# Fitting a helical minibinder to a DUF3221 domain

The site on this DUF3221 domain-containing protein from Eubacteriales poses a problem of mixed chemistry. Its strands and loops set aliphatic and aromatic side chains beside acidic groups and backbone amides. A binder has to cover the greasy parts without stranding polar atoms that water would otherwise satisfy.

Target sequence: MDYIIEHEPSITGIVEKVEENFIMIYINTEGYPNGASCKVSLDVENDDSYTDVSVGDEVVVYYNGEIAESAPLQINTVYGITLKTPANRDIE

Starting binder, 85 residues: PSKNKRLYERHGPIFERLWREVVEEVYGDPDALADSEDGRNSRRVFLYAIMSDLEEDYSEEEVLAIAEEKAARFVNFLKNRKAAQ

Folding the sequences together gives this model.
Amino acid sequence: MDYIIEHEPSITGIVEKVEENFIMIYINTEGYPNGASCKVSLDVENDDSYTDVSVGDEVVVYYNGEIAESAPLQINTVYGITLKTPANRDIE
Amino acid sequence: PSKNKRLYERHGPIFERLWREVVEEVYGDPDALADSEDGRNSRRVFLYAIMSDLEEDYSEEEVLAIAEEKAARFVNFLKNRKAAQ
Repeated sequence: MDYIIEHEPSITGIVEKVEENFIMIYINTEGYPNGASCKVSLDVENDDSYTDVSVGDEVVVYYNGEIAESAPLQINTVYGITLKTPANRDIE
Repeated sequence: PSKNKRLYERHGPIFERLWREVVEEVYGDPDALADSEDGRNSRRVFLYAIMSDLEEDYSEEEVLAIAEEKAARFVNFLKNRKAAQ
């Protein structure tokens, strides 16, 4: 994981939906000024490279730098997913 | 309590008002998303997207400016998602 964090591109988003083989994240970065949904594959080579996530979690996705420009966007080669800020369910 | 819990306790009425405005702008009814799981998840994403850019020492003016910007972005996001359905 340390090598991936130091050397691979990453993108930050808020988890929108969790499915068996992918998550949807809301991308909140300058490259997408109107916001975008991104489908992020969970078929990572190293399961130790990501944590369980819930809707509302802020995550960092480490990937090969390629985003398919479809609707929704797609990241198909994921090296790892880290939890940046967990959702606080007490605000419901 | 967490930072996000304290932010929500302090500023939650502003966030919730803006959420209702976002939904009304996109769907014509501020309660259009209240009864579906996807709608409740969209509200959570909206709230956490705002709070991810806030610090506890921001003024009320700074909080409002950030929340309004996020709301405008979320209107466009939801319009695009609705159009794709």

Each variant makes one swap in the current lead, the best design so far, and is compared with it. All structures and binding effects here are computed, and none is measured at the bench.

## 1. K5E

Lys5, in the binder's first helix, rests against the target's Asp90. Swapping it for glutamate leaves computed binding about level, and the starting design remains the lead. Glu5 hydrogen-bonds to the target's Asn88 but also brings negative charge close to Asp90, so gain and penalty may cancel.

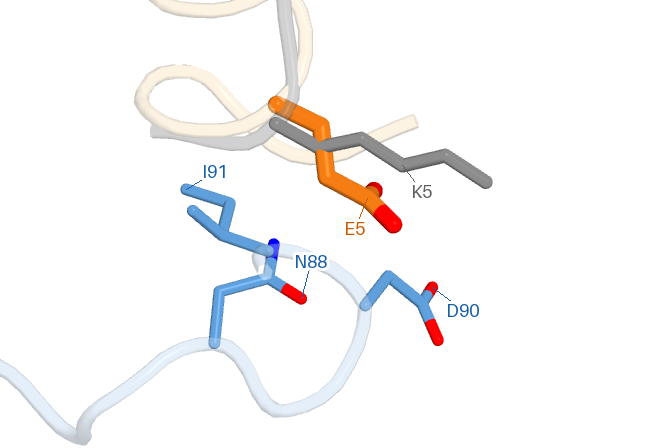
K5E near the target's Asn88, Asp90 and Ile91, with the old side chain in gray, the new one in orange and target residues in blue. Dashes in these pictures mark polar contacts in a single prediction; the text goes by what most predictions agree on, which may be fewer bonds.

## 2. Y8I

Further along helix 1, Tyr8 lies against the target's Ile91. Isoleucine here is predicted to diminish binding. Ile8 still reaches Ile91, but the binder's Tyr48 stops packing against the target's Asn88. The broad ring may support this part of the interface better than a short, branched side chain.

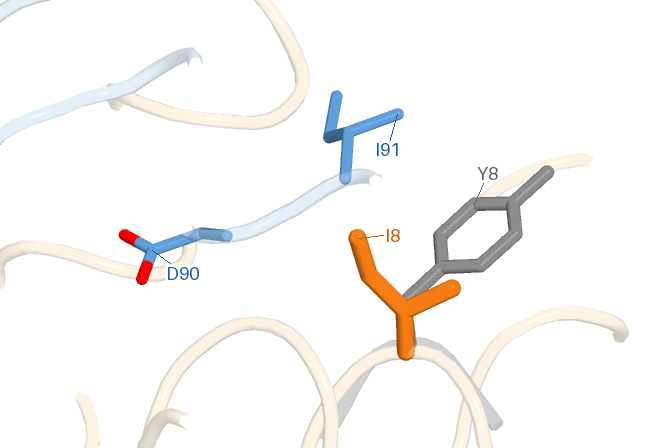
Y8I with the target's Asp90 and Ile91.

## 3. F77V

This swap puts valine in place of Phe77, whose ring reaches from helix 3 to the target's Glu16, Tyr26, Ala36 and Ser37. Computed binding goes down sharply. The model cannot place the binder reliably, so new contacts are unknown. Valine is probably too small to cover the strand surface that the ring spans.

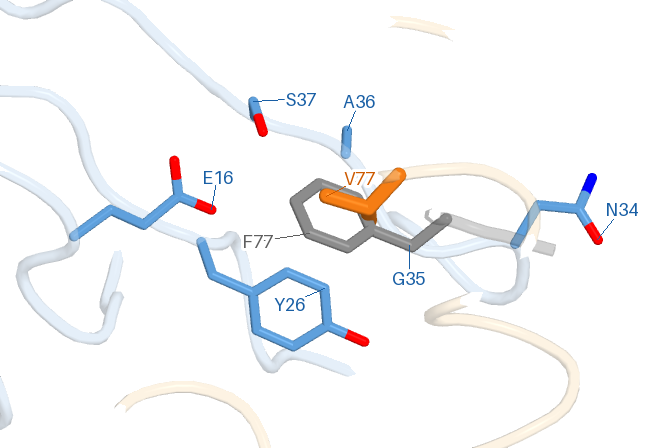
F77V with the target's Glu16, Tyr26, Ala36 and Ser37.

## 4. P1S

Pro1, at the binder's amino terminus, has no lasting contact with the target. The serine variant comes out ahead in the prediction and becomes the current lead.

Ser1 nestles against the target's Pro86 and makes a backbone hydrogen bond to Asn88, while the binder's Ser2 loses its bond to that residue. The binder's Lys5 now forms a salt bridge with Asp90, and its Tyr48 trades packing against Asn88 for Ile14. Freed from the proline ring, the terminus may settle more easily onto the target's loop.

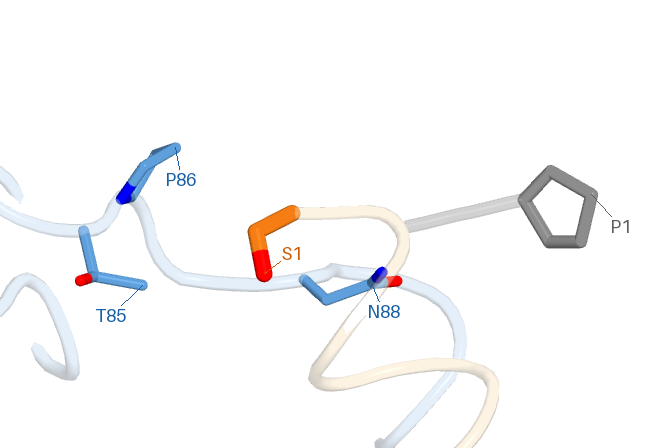
P1S near the target's Thr85, Pro86 and Asn88, with the old binder laid onto the new pose.

## 5. S1W

Tryptophan replaces Ser1, which touches the target's Pro86 and bonds through its backbone to Asn88. Computed binding goes down, so serine stays. Trp1 lies against Thr85 and Pro86, and the binder's Phe77 gains a backbone bond with the target's Asn34. However, the terminal bond to Asn88 and the Lys5 salt bridge both disappear, suggesting that the bulky ring unsettles the terminus.

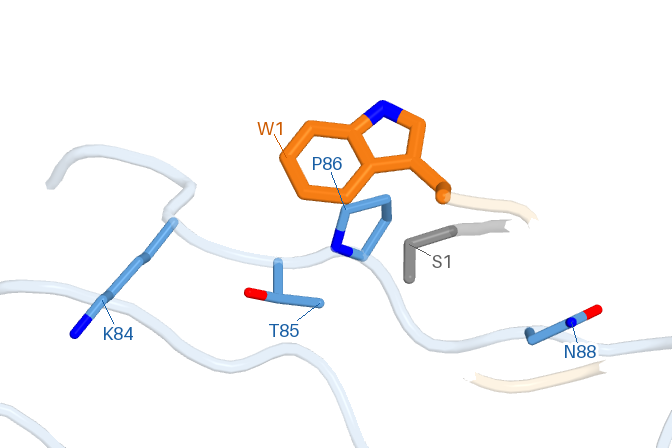
S1W with the target's Lys84, Thr85, Pro86 and Asn88.

## 6. R43I

Arg43, in helix 2, only grazes the target's Ile91. The isoleucine variant comes out behind in the prediction. Ile43 finds no stable partner, although the binder's Arg81 picks up a salt bridge to the target's Glu16. The contacts do not explain the loss, though removing a positive charge near an acidic target may contribute.

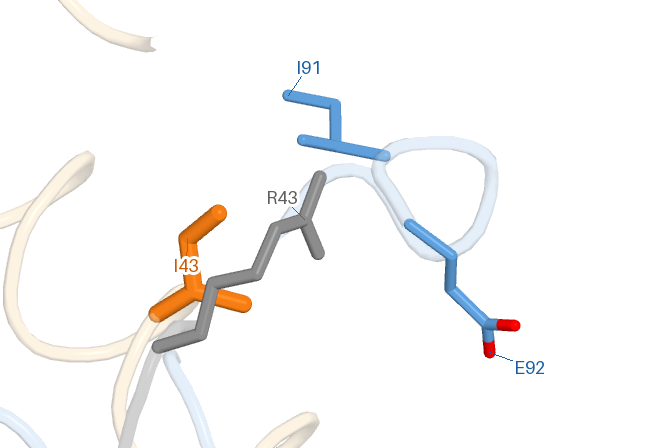
R43I with the target's Ile91 and Glu92.

## 7. N41Y

Also in helix 2, Asn41 sits against the target's Val55. A swap to tyrosine is predicted to diminish binding greatly. No dependable binding arrangement emerges. One possibility is that the space beside Val55 suits a compact amide and cannot take a ring.

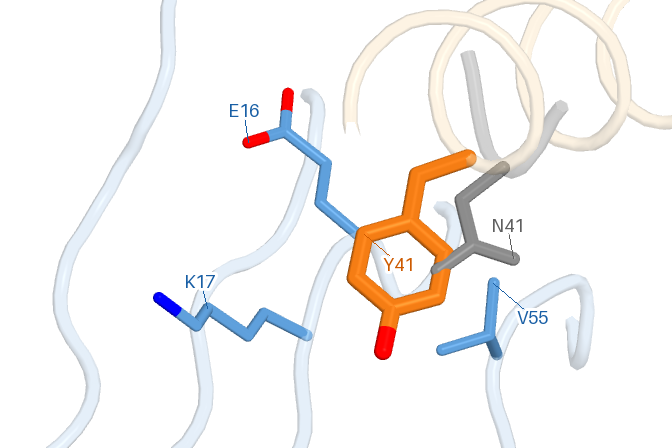
N41Y with the target's Glu16, Lys17 and Val55.

## 8. V45W

The binder's Val45 fits among the target's Ile14, Glu16 and Tyr26, on the face of the strands. With tryptophan there, computed binding goes down steeply, and the placement of the binder becomes uncertain. Valine already has close neighbours, so the much larger indole probably holds helix 2 away from the target.

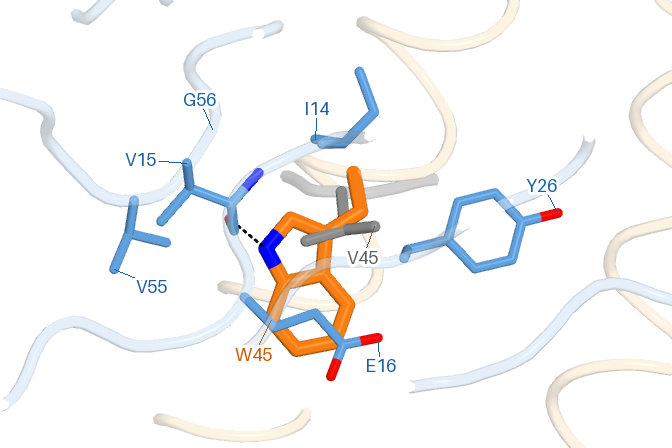
V45W with the target's Ile14, Glu16, Tyr26 and Val55.

## 9. Y48L

Tyr48 in helix 2 contacts the target's Ile14, Gly56, Ala87 and Ile91 and hydrogen-bonds to the backbone of Asn88. Leucine in its place comes out far behind in the prediction. Leu48 keeps only Gly56, and the salt bridge from the binder's Lys5 to Asp90 is lost too. Leucine offers neither the ring's reach nor its hydroxyl, which together seem to link the target's strands to its terminal loop.

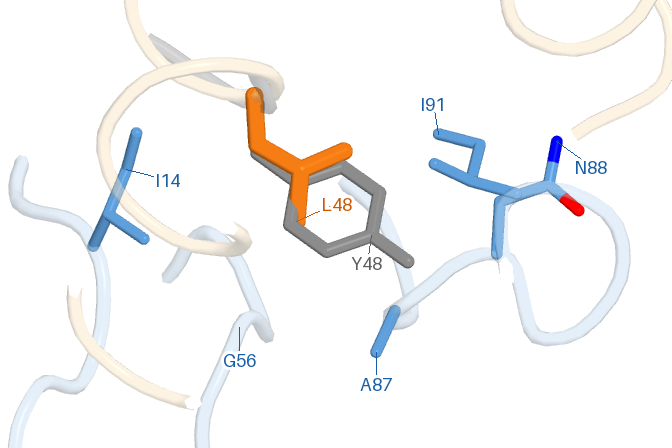
Y48L with the target's Ile14, Gly56, Ala87, Asn88 and Ile91.

## 10. L47F

The neighbouring binder residue, Leu47, just brushes the target's Ile91. Changing it to phenylalanine is predicted to diminish binding. Phe47 makes the same marginal contact. Elsewhere the binder's Arg73 gains a hydrogen bond to Asn28, while its Arg44 stops packing against Glu92. The ring appears to add bulk without covering more target, but the cause of the drop is unclear.

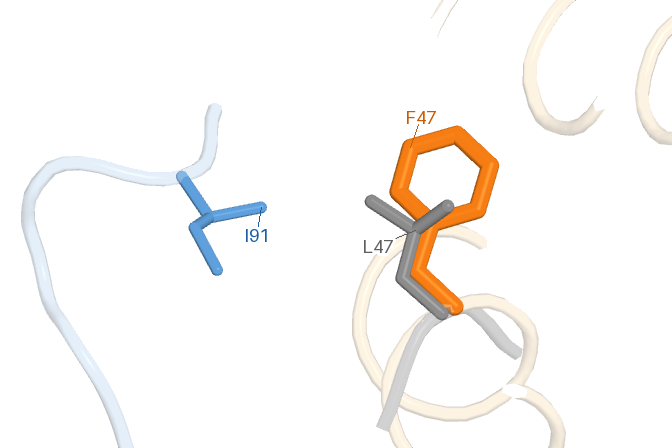
L47F with the target's Ile91.

## 11. K5R

In the current lead, Lys5 forms a salt bridge with the target's Asp90. Arginine leaves predicted binding essentially unchanged, and lysine is retained. Arg5 only skims the target's Asn88, Asp90 and Ile91. That particular bridge therefore looks dispensable, at least while the position stays positively charged.

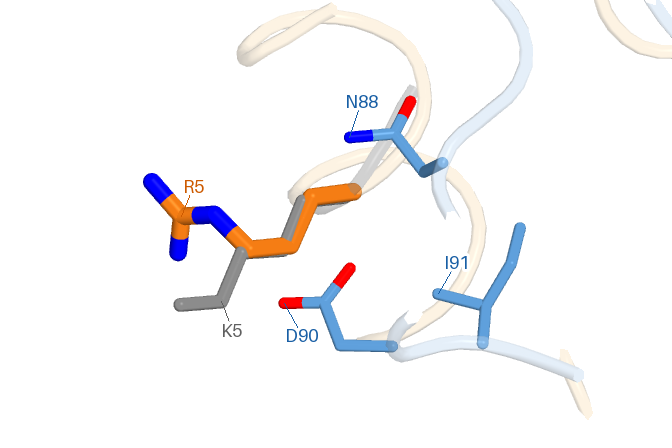
K5R with the target's Asn88, Asp90 and Ile91.

## 12. N4Y

Asn4, near the start of helix 1, has only glancing contact with the target's Thr85 and Ile91. Tyrosine is predicted to boost binding, and this variant takes over as the current lead, carrying P1S with it. Tyr4 lies across the target's Thr85, Pro86 and Ala87. Aromatic rings pair well with proline and methyl groups, so it likely buries surface that asparagine leaves uncovered.

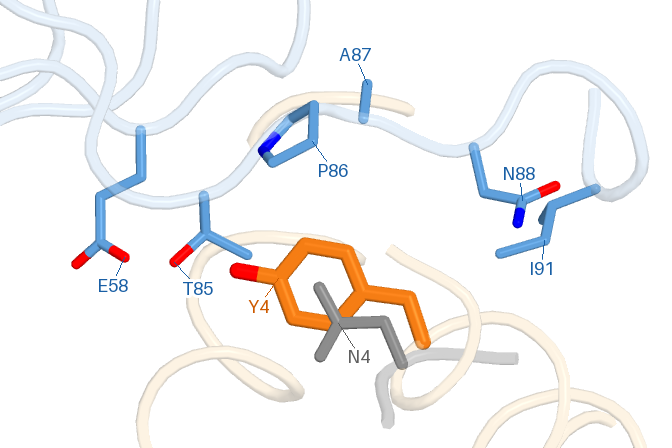
N4Y with the target's Thr85, Pro86, Ala87 and Ile91.

## 13. K5E

Glutamate again replaces Lys5, this time in a lead with Ser1, Tyr4 and a salt bridge from Lys5 to the target's Asp90. Computed binding goes down.

Glu5 touches the target's Asn88 and puts like charge beside Asp90. The binder's Ser1 loses its hold on Pro86 and Asn88, while Ser2 regains a bond to Asn88. Since arginine is tolerated without the bridge, repulsion and the disturbed terminus are the likelier causes. The starting design has no such terminal contacts to lose, which may explain why the same swap is neutral there.

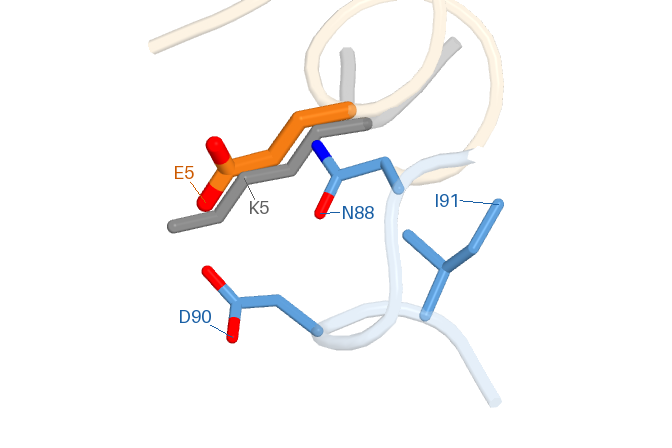
K5E with the target's Asn88, Asp90 and Ile91.

## 14. N41E

Here the binder's Asn41, still against the target's Val55, becomes glutamate. The variant comes out well behind in the prediction, a large loss, with no trustworthy model of the complex. A carboxylate could be repelled by the target's nearby Glu16. Neutral tyrosine fares badly too, however, so limited room is the simpler shared explanation.

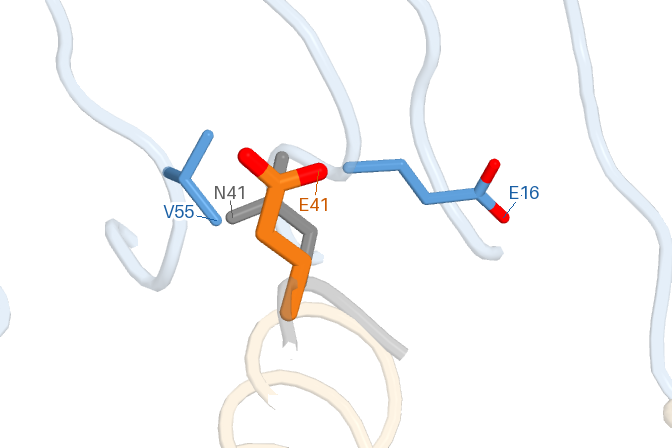
N41E with the target's Glu16 and Val55.

## 15. Y48W

Tryptophan replaces Tyr48, which contacts the target's Ile14, Gly56, Ala87 and Ile91 and now hydrogen-bonds to Glu92 as well as the Asn88 backbone. The swap is predicted to diminish binding severely, and the binder's position can no longer be assigned with confidence. Taken with the leucine result, this suggests that neither greasiness nor aromaticity is enough. Tyrosine's shape, its hydroxyl or both seem to matter.

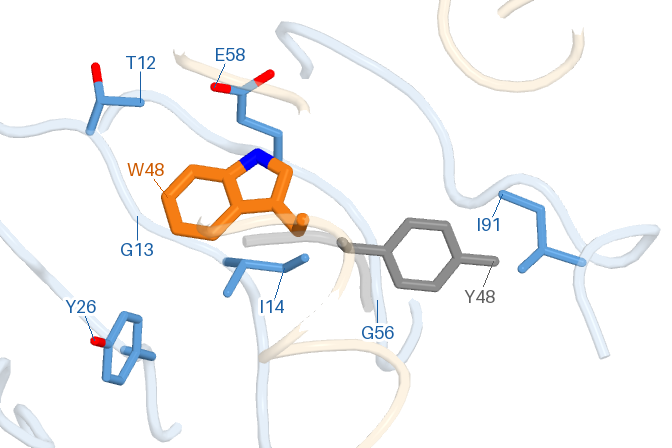
Y48W with the target's Ile14, Tyr26, Gly56 and Ile91.

## 16. S1H

The binder's Ser1 now touches the target's Pro86, pairs with it backbone to backbone, and keeps its backbone bond to Asn88. With histidine, computed binding goes down. His1 preserves the Pro86 packing and the Asn88 bond but lacks the backbone pairing. As with tryptophan, a larger side chain may keep the main chain from lying close to the loop.

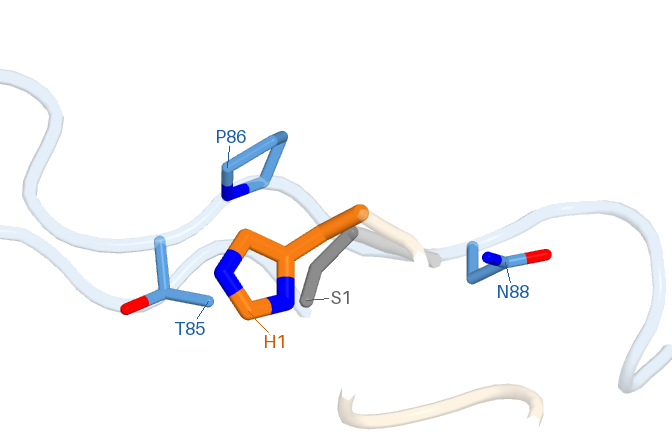
S1H with the target's Thr85, Pro86 and Asn88.

## 17. A49N

Ala49, in helix 2, rests against the target's Tyr26. The asparagine variant comes out ahead in the prediction and becomes the current lead, keeping P1S and N4Y. Asn49 meets the same tyrosine, with no new hydrogen bond in evidence. Its amide may cover the ring more fully than a methyl group, but the contacts alone do not account for the gain.

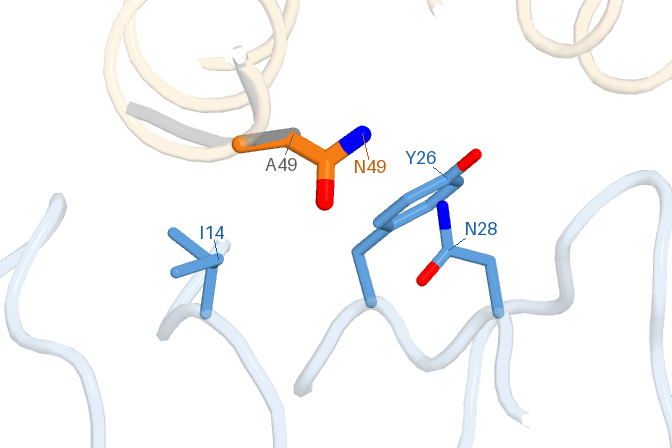
A49N with the target's Ile14, Tyr26 and Asn28.

## 18. S1M

Methionine replaces Ser1, which in this lead touches the target's Pro86 and makes backbone bonds to Pro86, Ala87 and Asn88. The variant comes out behind in the prediction, and serine is kept. Met1 has no persistent target contact, leaving the binder's Ser2 to bond with Asn88. Flexible methionine thus fares like the ring-bearing replacements, consistent with a preference for a small residue.

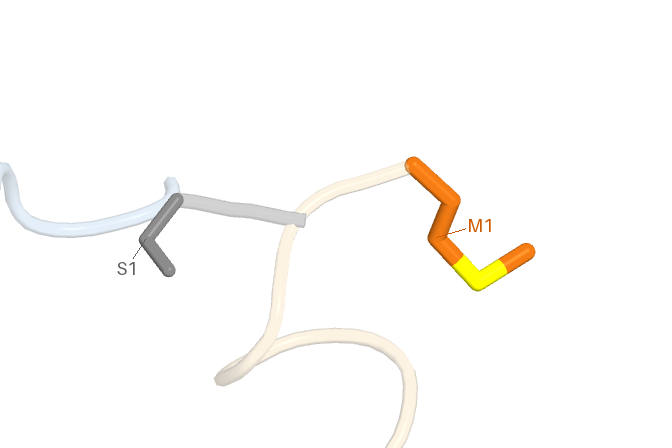
S1M with the old binder laid onto the new pose and no target residue close enough to be drawn.

## The final design

The best design overall is variant 17, combining P1S, N4Y and A49N. It is predicted to bind far better than the starting design, and its interface is modelled with confidence.

Final sequence: SSKYKRLYERHGPIFERLWREVVEEVYGDPDALADSEDGRNSRRVFLYNIMSDLEEDYSEEEVLAIAEEKAARFVNFLKNRKAAQ

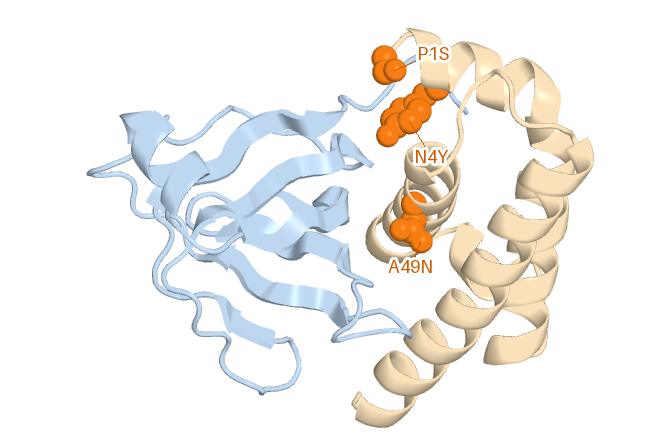
The whole final complex, with the target in pale blue, the binder in pale orange and the side chains changed from the start as orange spheres.

## What this target wants from a binder

The predictions favor a closely fitted core in helices 2 and 3. It uses compact Asn41 against the target's Val55, small hydrophobic Val45 among Ile14, Glu16 and Tyr26, and aromatic Phe77 over Tyr26 and Ala36. The binder's Tyr48 supplies both a ring for Ile14, Gly56 and Ala87 and a hydrogen bond to the Asn88 backbone. At position 49, asparagine is preferred to alanine beside the target's Tyr26.

Along the target's terminal loop, the models favor a small serine at binder position 1 that lets the backbone bond, tyrosine at 4 over Thr85 and Pro86, lysine or arginine at 5 near Asp90, and tyrosine at 8 against Ile91. Salt bridges from the binder's Asp38, Arg44 and Arg81 to the target's Lys17, Glu92 and Glu16 also appear, though no swap tests them.

The predictions argue most strongly against enlarging binder positions 41 or 45, shrinking Phe77, or replacing Tyr48. They also disfavor large residues at position 1, an acid at 5 once the terminus is engaged, isoleucine at 8 or 43, and phenylalanine at 47.